# Design review: a minibinder against YtrA

The target was the HTH-type transcriptional repressor YtrA from Clostridium.

Target sequence: MFLRIDLESEEPIYLQIRNEVIKGIAKGEIVEGDELPSVRALAEEIGVNMHTVNKSYALLKEDGYVRMDRRKGAVISFSLDDSNRKFRRNMEKDMELMVAQCINRGISEEEAKKNIEELFKKFNS

Starting binder sequence: GEEEVLREIAEARRALLEVVDSVARRTGSRMIREWLEELERLGLGKMVFMEEYFAYMNEEERRRIAALFSRLFDLYAELREVRREAERRRR

A model of the two together, with the target as the first chain:
Amino acid sequence: MFLRIDLESEEPIYLQIRNEVIKGIAKGEIVEGDELPSVRALAEEIGVNMHTVNKSYALLKEDGYVRMDRRKGAVISFSLDDSNRKFRRNMEKDMELMVAQCINRGISEEEAKKNIEELFKKFNS
Amino acid sequence: GEEEVLREIAEARRALLEVVDSVARRTGSRMIREWLEELERLGLGKMVFMEEYFAYMNEEERRRIAALFSRLFDLYAELREVRREAERRRR
Repeated sequence: MFLRIDLESEEPIYLQIRNEVIKGIAKGEIVEGDELPSVRALAEEIGVNMHTVNKSYALLKEDGYVRMDRRKGAVISFSLDDSNRKFRRNMEKDMELMVAQCINRGISEEEAKKNIEELFKKFNS
Repeated sequence: GEEEVLREIAEARRALLEVVDSVARRTGSRMIREWLEELERLGLGKMVFMEEYFAYMNEEERRRIAALFSRLFDLYAELREVRREAERRRR
């Protein structure tokens, strides 16, 4: 598992860990059935408290990317039905604001579409 | 103040780079050498982890690196607080 943590960011470390897992899944570096490090092991390896890692894993479970297994710990396992509805609503709201910001800042539809296309390519590289 | 926190950050990062460099020299690992180079390029606030890095380390090295990461997390949190309070006082 590859984690990029930005200590200068205002984004909490637990969100950064959560987001790195999601990106790793999107890149195919982390696949269904993979076991994440135990909460204790990851906390010890990167020097954060166990609560921080627990919070990251809890968010991943809530998002439907992880299940907690009694023997294996956190396992990549997709359960996306309910979380997909919430995600789609939030995505529509976020995209609406993003488009409004683009319009107000003079960023064209063509440029915005190009940026999205490049992001999809980034995850397939 | 902010200057003191920044000095402590620089010291902790220097110590971290020294441990990673020591691991690279001890093991001869190209992977750890490349990690060191990336840490140097990314600046003070960016950290990159791969689980494979820890396989090259003994227990003492792992403890030192984890302690230095923990210290850096705390120092950057303190820096943000110091900056936030300074911003409030400008009002």

All structures and effects on binding described here were predicted by computer, and none was measured.

## Round 1: M47→F/F73→A

M47→F/F73→A was predicted to strengthen binding to the target greatly. Binder position 47 lay in the strand that paired with the target, and phenylalanine kept both of methionine's interactions: a backbone hydrogen bond with target I5 and packing against target L7. In the binder's fourth helix, F73 had rested against target L7, I13, G47 and V48, whereas alanine only grazed L7 and I13. Elsewhere, binder K46 gained packing against target D6 and a salt bridge with target E8, while binder F69 lost contact with target I46.

Adding a ring at one position and removing one at the other may have improved the fit around target L7, but neither mutation was tested alone. The double mutant became the working design.

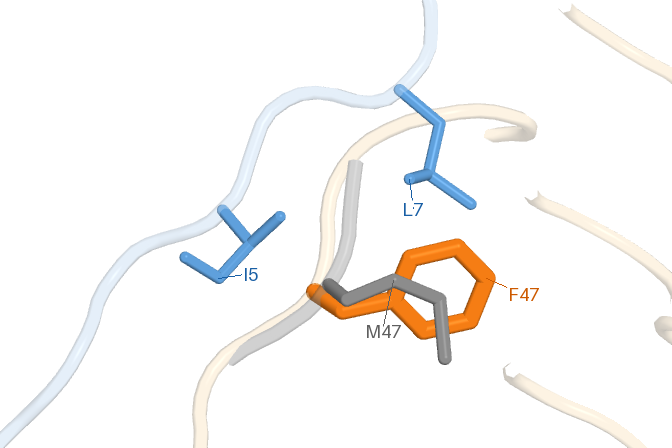
M47→F beside target I5 and L7, with the old side chain in gray, the new one in orange and target residues in blue. In every panel, a dashed line is a polar contact in that particular model; the discussion ignores those that don't recur across predictions.

## Round 2: F49→Y

The F49→Y variant was predicted to bind much worse than the working design. F49, in the binder's strand, had formed a backbone hydrogen bond with target L3 and packed against target I5 and I46. Tyrosine kept the backbone bond and the I46 contact but lost I5, instead meeting target L3, L42 and E45 and hydrogen bonding to E45. Binder F69 also regained target I46.

The added contacts did not make a better interface. One reading is that accommodating the hydroxyl drew the ring out of a favorable hydrophobic seat against target I5. F49 was retained.

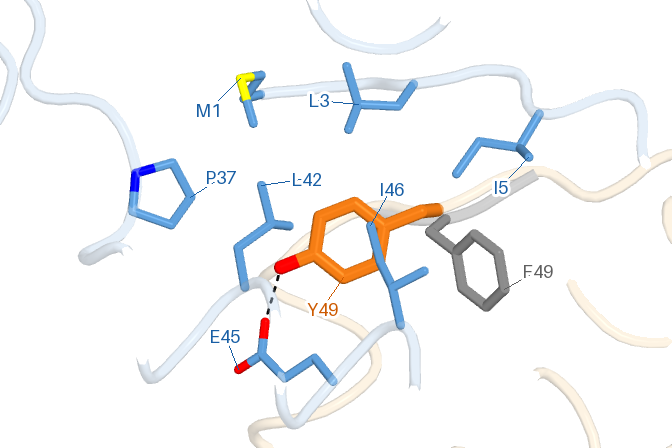
F49→Y among target M1, L3, I5, P37, L42, E45 and I46.

## Round 3: F69→Y

Modelled against the target, variant F69→Y showed a large loss in affinity. In the working design, F69 reached from the binder's fourth helix to target I5 and L7. The variant could not be placed reliably on the target, so its contacts were unknown. A hydroxyl is costly to bury among aliphatic side chains without a hydrogen bond partner, which may explain the result. The mutation was dropped.

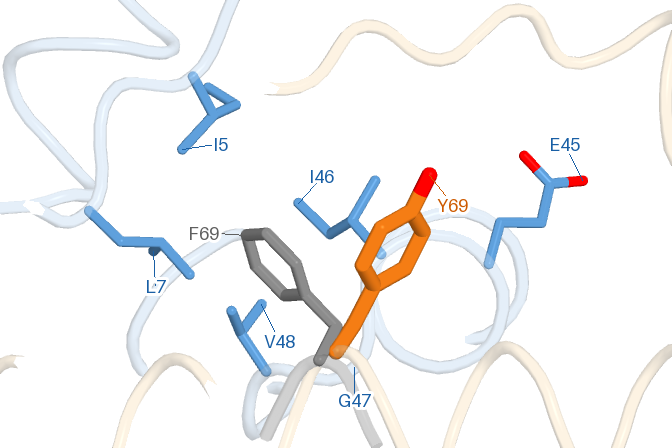
F69→Y with target I5, L7, E45, I46, G47 and V48.

## Round 4: L44→G

L44→G strengthened predicted binding to the target. L44 sat in the binder loop leading into the strand and had no consistent contact with the target, and glycine only brushed target E8. So faint a contact hardly explained the gain. Glycine can adopt backbone angles that leucine disfavors, and it may have eased the loop next to binder G45, whose backbone bonded to target L7. G44 joined the working design.

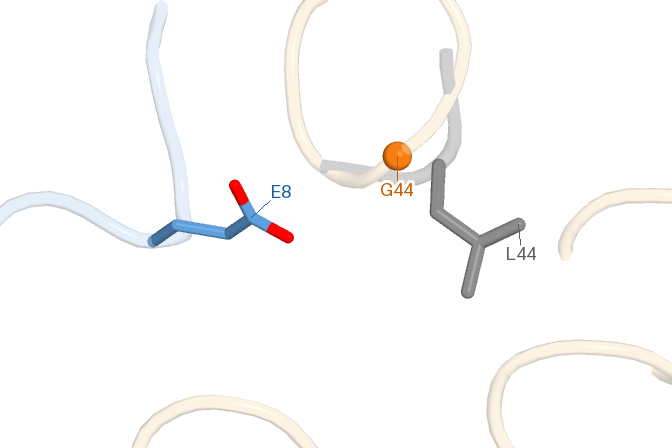
L44→G near target E8.

## Round 5: F69→V/Y76→I

For the F69→V/Y76→I variant, the interface was computed to bind much worse. Both mutations replaced aromatic residues on the binder's fourth helix, where F69 had lain against target I5 and L7, and Y76 against target L7 and E8. No dependable arrangement of the complex emerged for the variant.

Valine and isoleucine have less reach than the rings they replaced, and their branching near the backbone can be awkward in a helix. Either property could have disturbed the packing around target L7, though the share of each mutation was unresolved. Neither was kept.

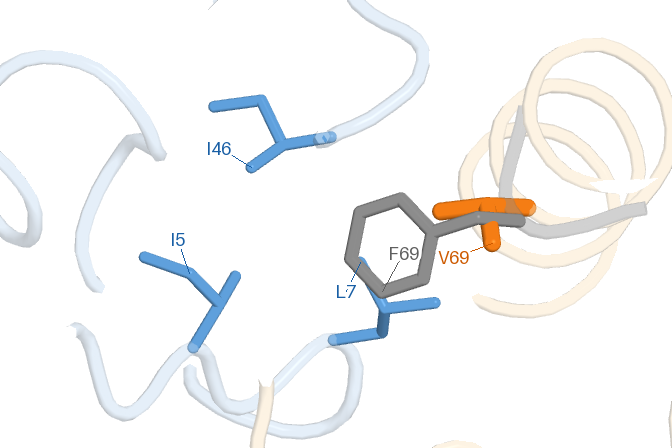
F69→V with target I5, L7 and I46.

## Round 6: F54→Y/L72→D

Variant F54→Y/L72→D gave a large loss in predicted affinity. F54, in the binder's third helix, had packed against target E45, and L72, in the fourth, had lightly touched target L7. Neither replacement held a steady contact, and the binder shifted on the target.

Aspartate put a charge close to the hydrophobic group around target L7, while tyrosine added a hydroxyl to a packing ring. Either could have prompted the shift, and the round did not separate them. The working design stayed as it was.

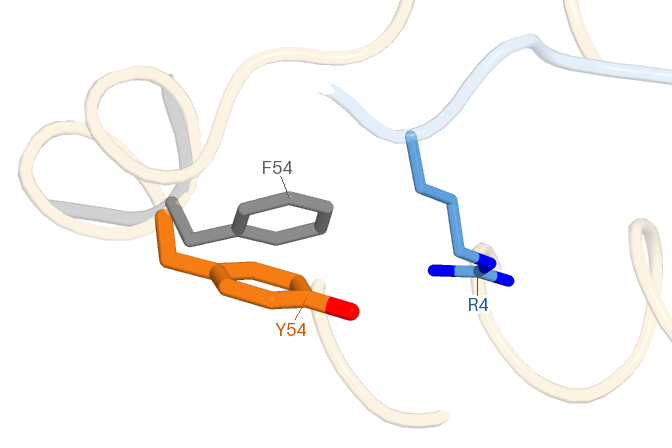
F54→Y with target R4, the old binder laid onto the new pose.

## Round 7: Y76→E

Y76→E was predicted to weaken binding to the target severely. The binder's tyrosine had covered target L7 and E8, and with glutamate there the model settled on no trustworthy binding mode. Glutamate lacks a broad ring face to lay against a leucine, and it would bring a negative charge toward the target's acidic D6, E8 and E10. Lost packing and repulsion were both plausible causes. Y76 was retained.

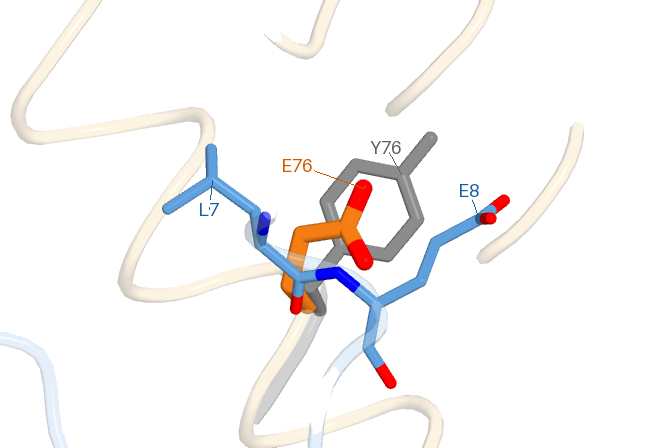
Y76→E with target L7 and E8, the variant laid onto the earlier design's pose.

## Round 8: F47→N/F69→V

The F47→N/F69→V variant was expected to bind far worse. Binder F47 had paired its backbone with target I5 and leaned on target L7, while binder F69 had packed against both. The variant's position on the target was too uncertain to assign new contacts.

Exchanging two rings for a small polar residue and a short aliphatic one probably stripped much of the hydrophobic cover from this patch. F69→V had now appeared in two unfavorable pairs, but its own effect had not been isolated. Both mutations were discarded.

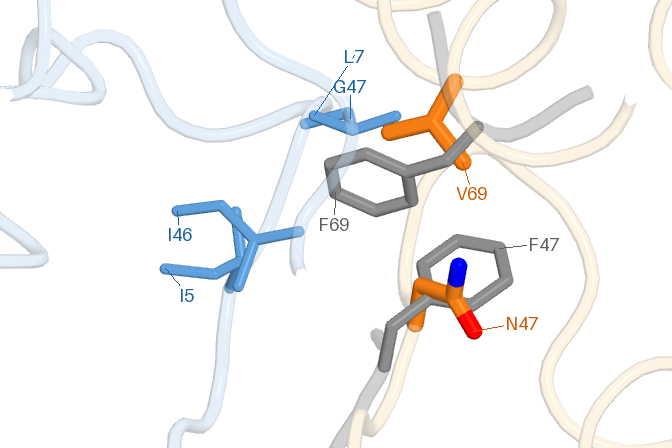
F47→N/F69→V with target I5, L7, I46 and G47.

## Round 9: F49→L

Modelled against the target, variant F49→L lost affinity. Leucine preserved the strand's backbone bond with target L3 and its packing against target I46, but no longer reached target I5. Binder V48 also lost contact with target R4. In exchange, binder G45 gained a backbone hydrogen bond to target E8, and binder F69 picked up target I46.

Hydrophobic character alone appeared insufficient at position 49, where phenylalanine's size and flat shape seemed to let it bridge the two target isoleucines. The working design kept F49.

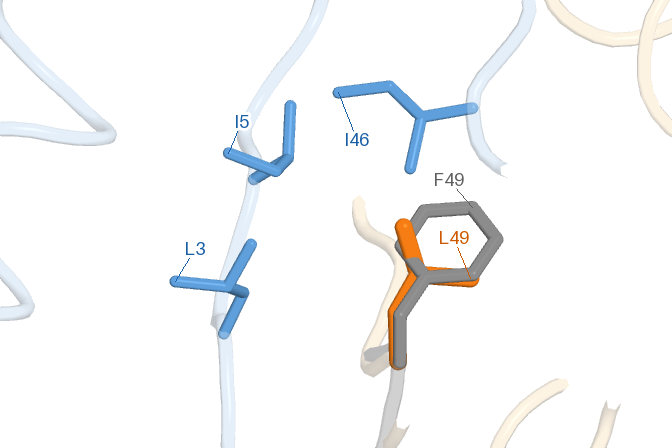
F49→L beside target L3, I5 and I46.

## Round 10: F69→I

F69→I weakened computed binding to the target. Where the binder's phenylalanine had contacted target I5 and L7, isoleucine contacted target I46 instead, and binder V48 again came away from target R4. The side chain was still nonpolar and still at the interface, which suggested that reaching target I5 and L7 mattered more than simply finding a hydrophobic partner. The mutation was not carried forward.

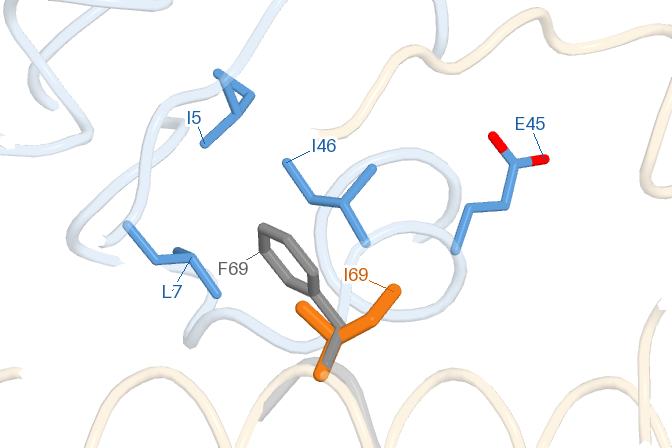
F69→I with target I5, L7, E45 and I46.

## Round 11: S70→D

For the S70→D variant, the interface was predicted to bind worse. At this position in the binder's fourth helix, serine and aspartate both made only glancing contact with target G47, so the contacts did not account for the loss. A carboxylate may have been unwelcome near target E44 and E45, or costly to shield partly from water. S70 stayed in the working design.

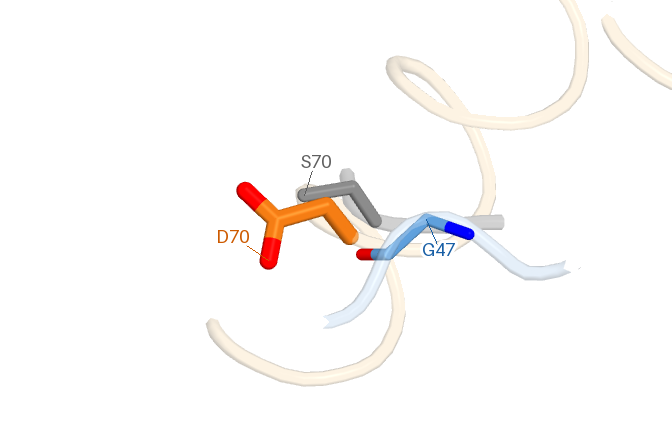
S70→D next to target G47.

## Round 12: A73→Y

Variant A73→Y showed essentially no change in predicted affinity. In the working design of this round, binder A73 packed against target L7 alone. Tyrosine extended to target L7, I13, I46, G47 and V48 and hydrogen bonded to the backbone of I46. Farther along the same helix, however, binder R80 lost its hydrogen bond to the backbone of target S9 and its packing against target E10.

The gains at one site may have been cancelled by the losses at the other. Position 73 seemed able to hold a ring without benefiting from it, and A73 was kept.

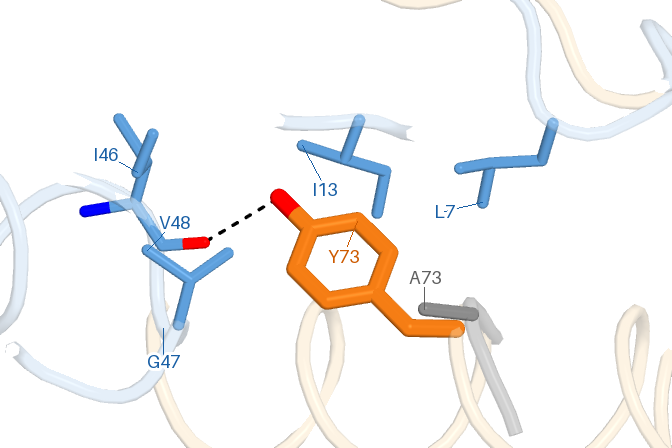
A73→Y among target L7, I13, I46, G47 and V48.

## Round 13: F49→V

F49→V was predicted to weaken binding to the target. Like leucine, valine maintained the backbone bond with target L3 and the contact with target I46 while giving up target I5. Once more, binder G45 gained a backbone hydrogen bond to target E8 and binder F69 met target I46. Valine generally suits a strand well, so the loss pointed toward missing side-chain packing as the likelier cause. The mutation was set aside.

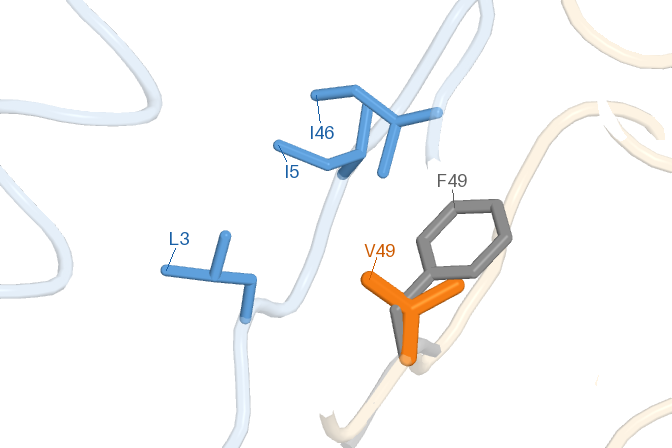
F49→V beside target L3, I5 and I46.

## Round 14: F49→V/F69→L

The F49→V/F69→L variant bound much worse in the model. Binder V49 again kept its backbone bond with target L3 and packed only against target I46. Binder L69 also settled against I46, giving up the contacts that phenylalanine had made with target I5 and L7.

F49→V alone had caused a smaller predicted loss from the same working design, so F69→L appeared to add to the damage. A likely reason was that neither position now covered target I5. Both phenylalanines were retained.

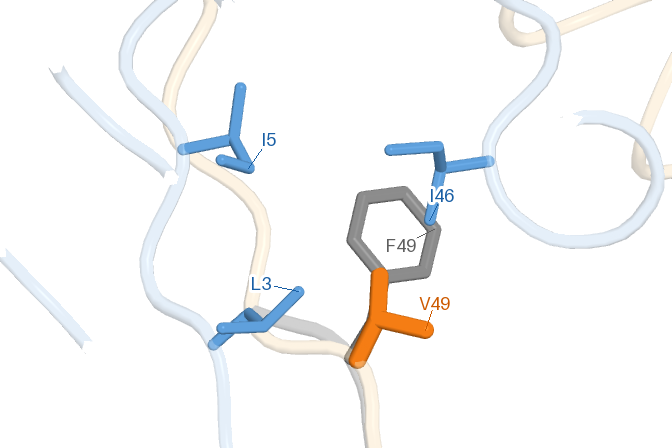
F49→V in the double mutant, with target L3, I5 and I46.

## Round 15: I65→L

Modelled against the target, variant I65→L gained affinity. I65, in the binder's fourth helix, had made no lasting contact with the target, and leucine only skimmed target E45. That contact was too light to be a convincing explanation. Leucine favors helices more than isoleucine does, and its different shape may have improved the binder's own packing beside the interface. L65 entered the working design.

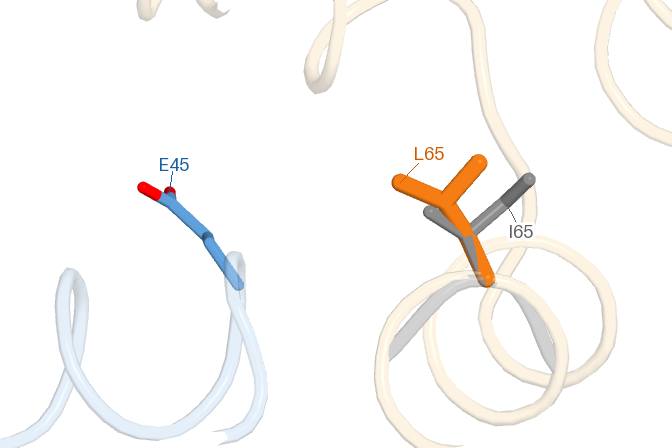
I65→L near target E45.

## Round 16: F49→K

F49→K was predicted to weaken binding to the target sharply. Binder F49 had bonded through its backbone to target L3 and set its ring against target I5 and I46, but the lysine variant yielded no reliable bound structure. Lysine would have brought a flexible, charged side chain to a nonpolar site, and the nearby target E45 apparently offered too little compensation. The mutation was rejected.

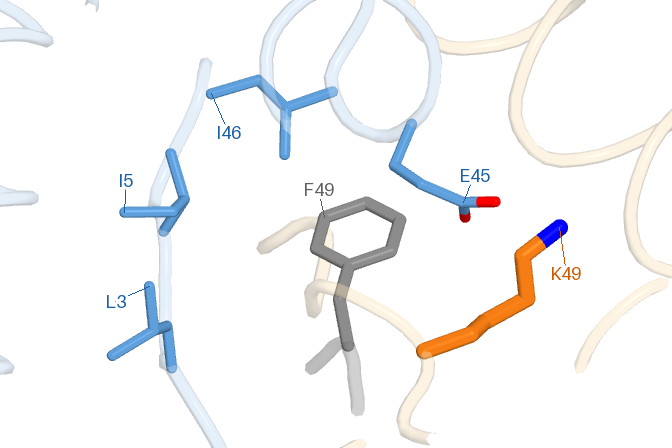
F49→K with target L3, I5, E45 and I46.

## The final design

The best design overall was the working design from round 15, which carried L44→G/M47→F/I65→L/F73→A. It was predicted to bind far better than the starting design, and its interface was modelled with confidence.

Final binder sequence: GEEEVLREIAEARRALLEVVDSVARRTGSRMIREWLEELERLGGGKFVFMEEYFAYMNEEERRRLAALFSRLADLYAELREVRREAERRRR

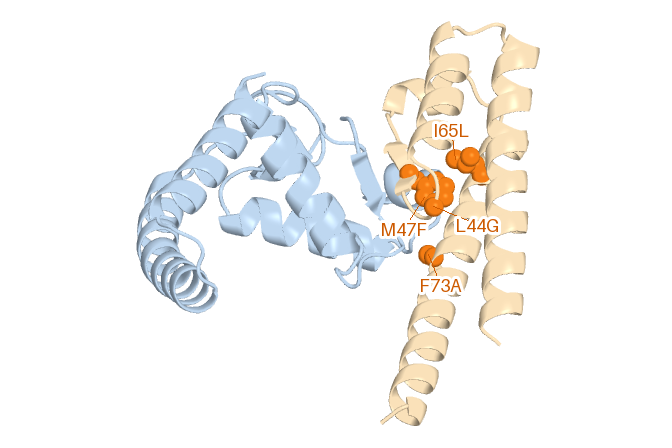
The whole final complex, with the target in pale blue, the binder in pale orange and the side chains that differ from the start as orange spheres.

## What the target wants from a binder

The predictions favored a binder that paired its backbone with the target's N-terminal strand and adjoining loop, through hydrogen bonds from binder G45, F47 and F49 to target L7, I5 and L3, respectively. Aromatic side chains covered the hydrophobic surface alongside. Binder F49 bridged target I5 and I46, binder F69 bridged target I5 and L7, and binder F47 and Y76 closed around L7. Phenylalanine outperformed every alternative tried at positions 49 and 69.

Around this core, binder K46 formed a salt bridge with target D6, and binder R80 bonded to the backbone of target L7 and S9. Binder V48 and M50 lay against target F2, and binder F54 against target E45, although none of these outer positions was tested alone. The models also preferred glycine at binder position 44 and leucine at 65, despite their minimal contact with the target, and alanine sufficed at 73 alongside F47.

The predictions argued against tyrosine or smaller aliphatic residues at binder positions 49 and 69, lysine at 49, and acidic residues at 70 and 76. Aspartate at 72, tyrosine at 54 and asparagine at 47 were also suspect, but appeared only in pairs. Additional contacts were a poor guide to predicted affinity, and the favored designs all kept aromatic cover over target I5 and L7.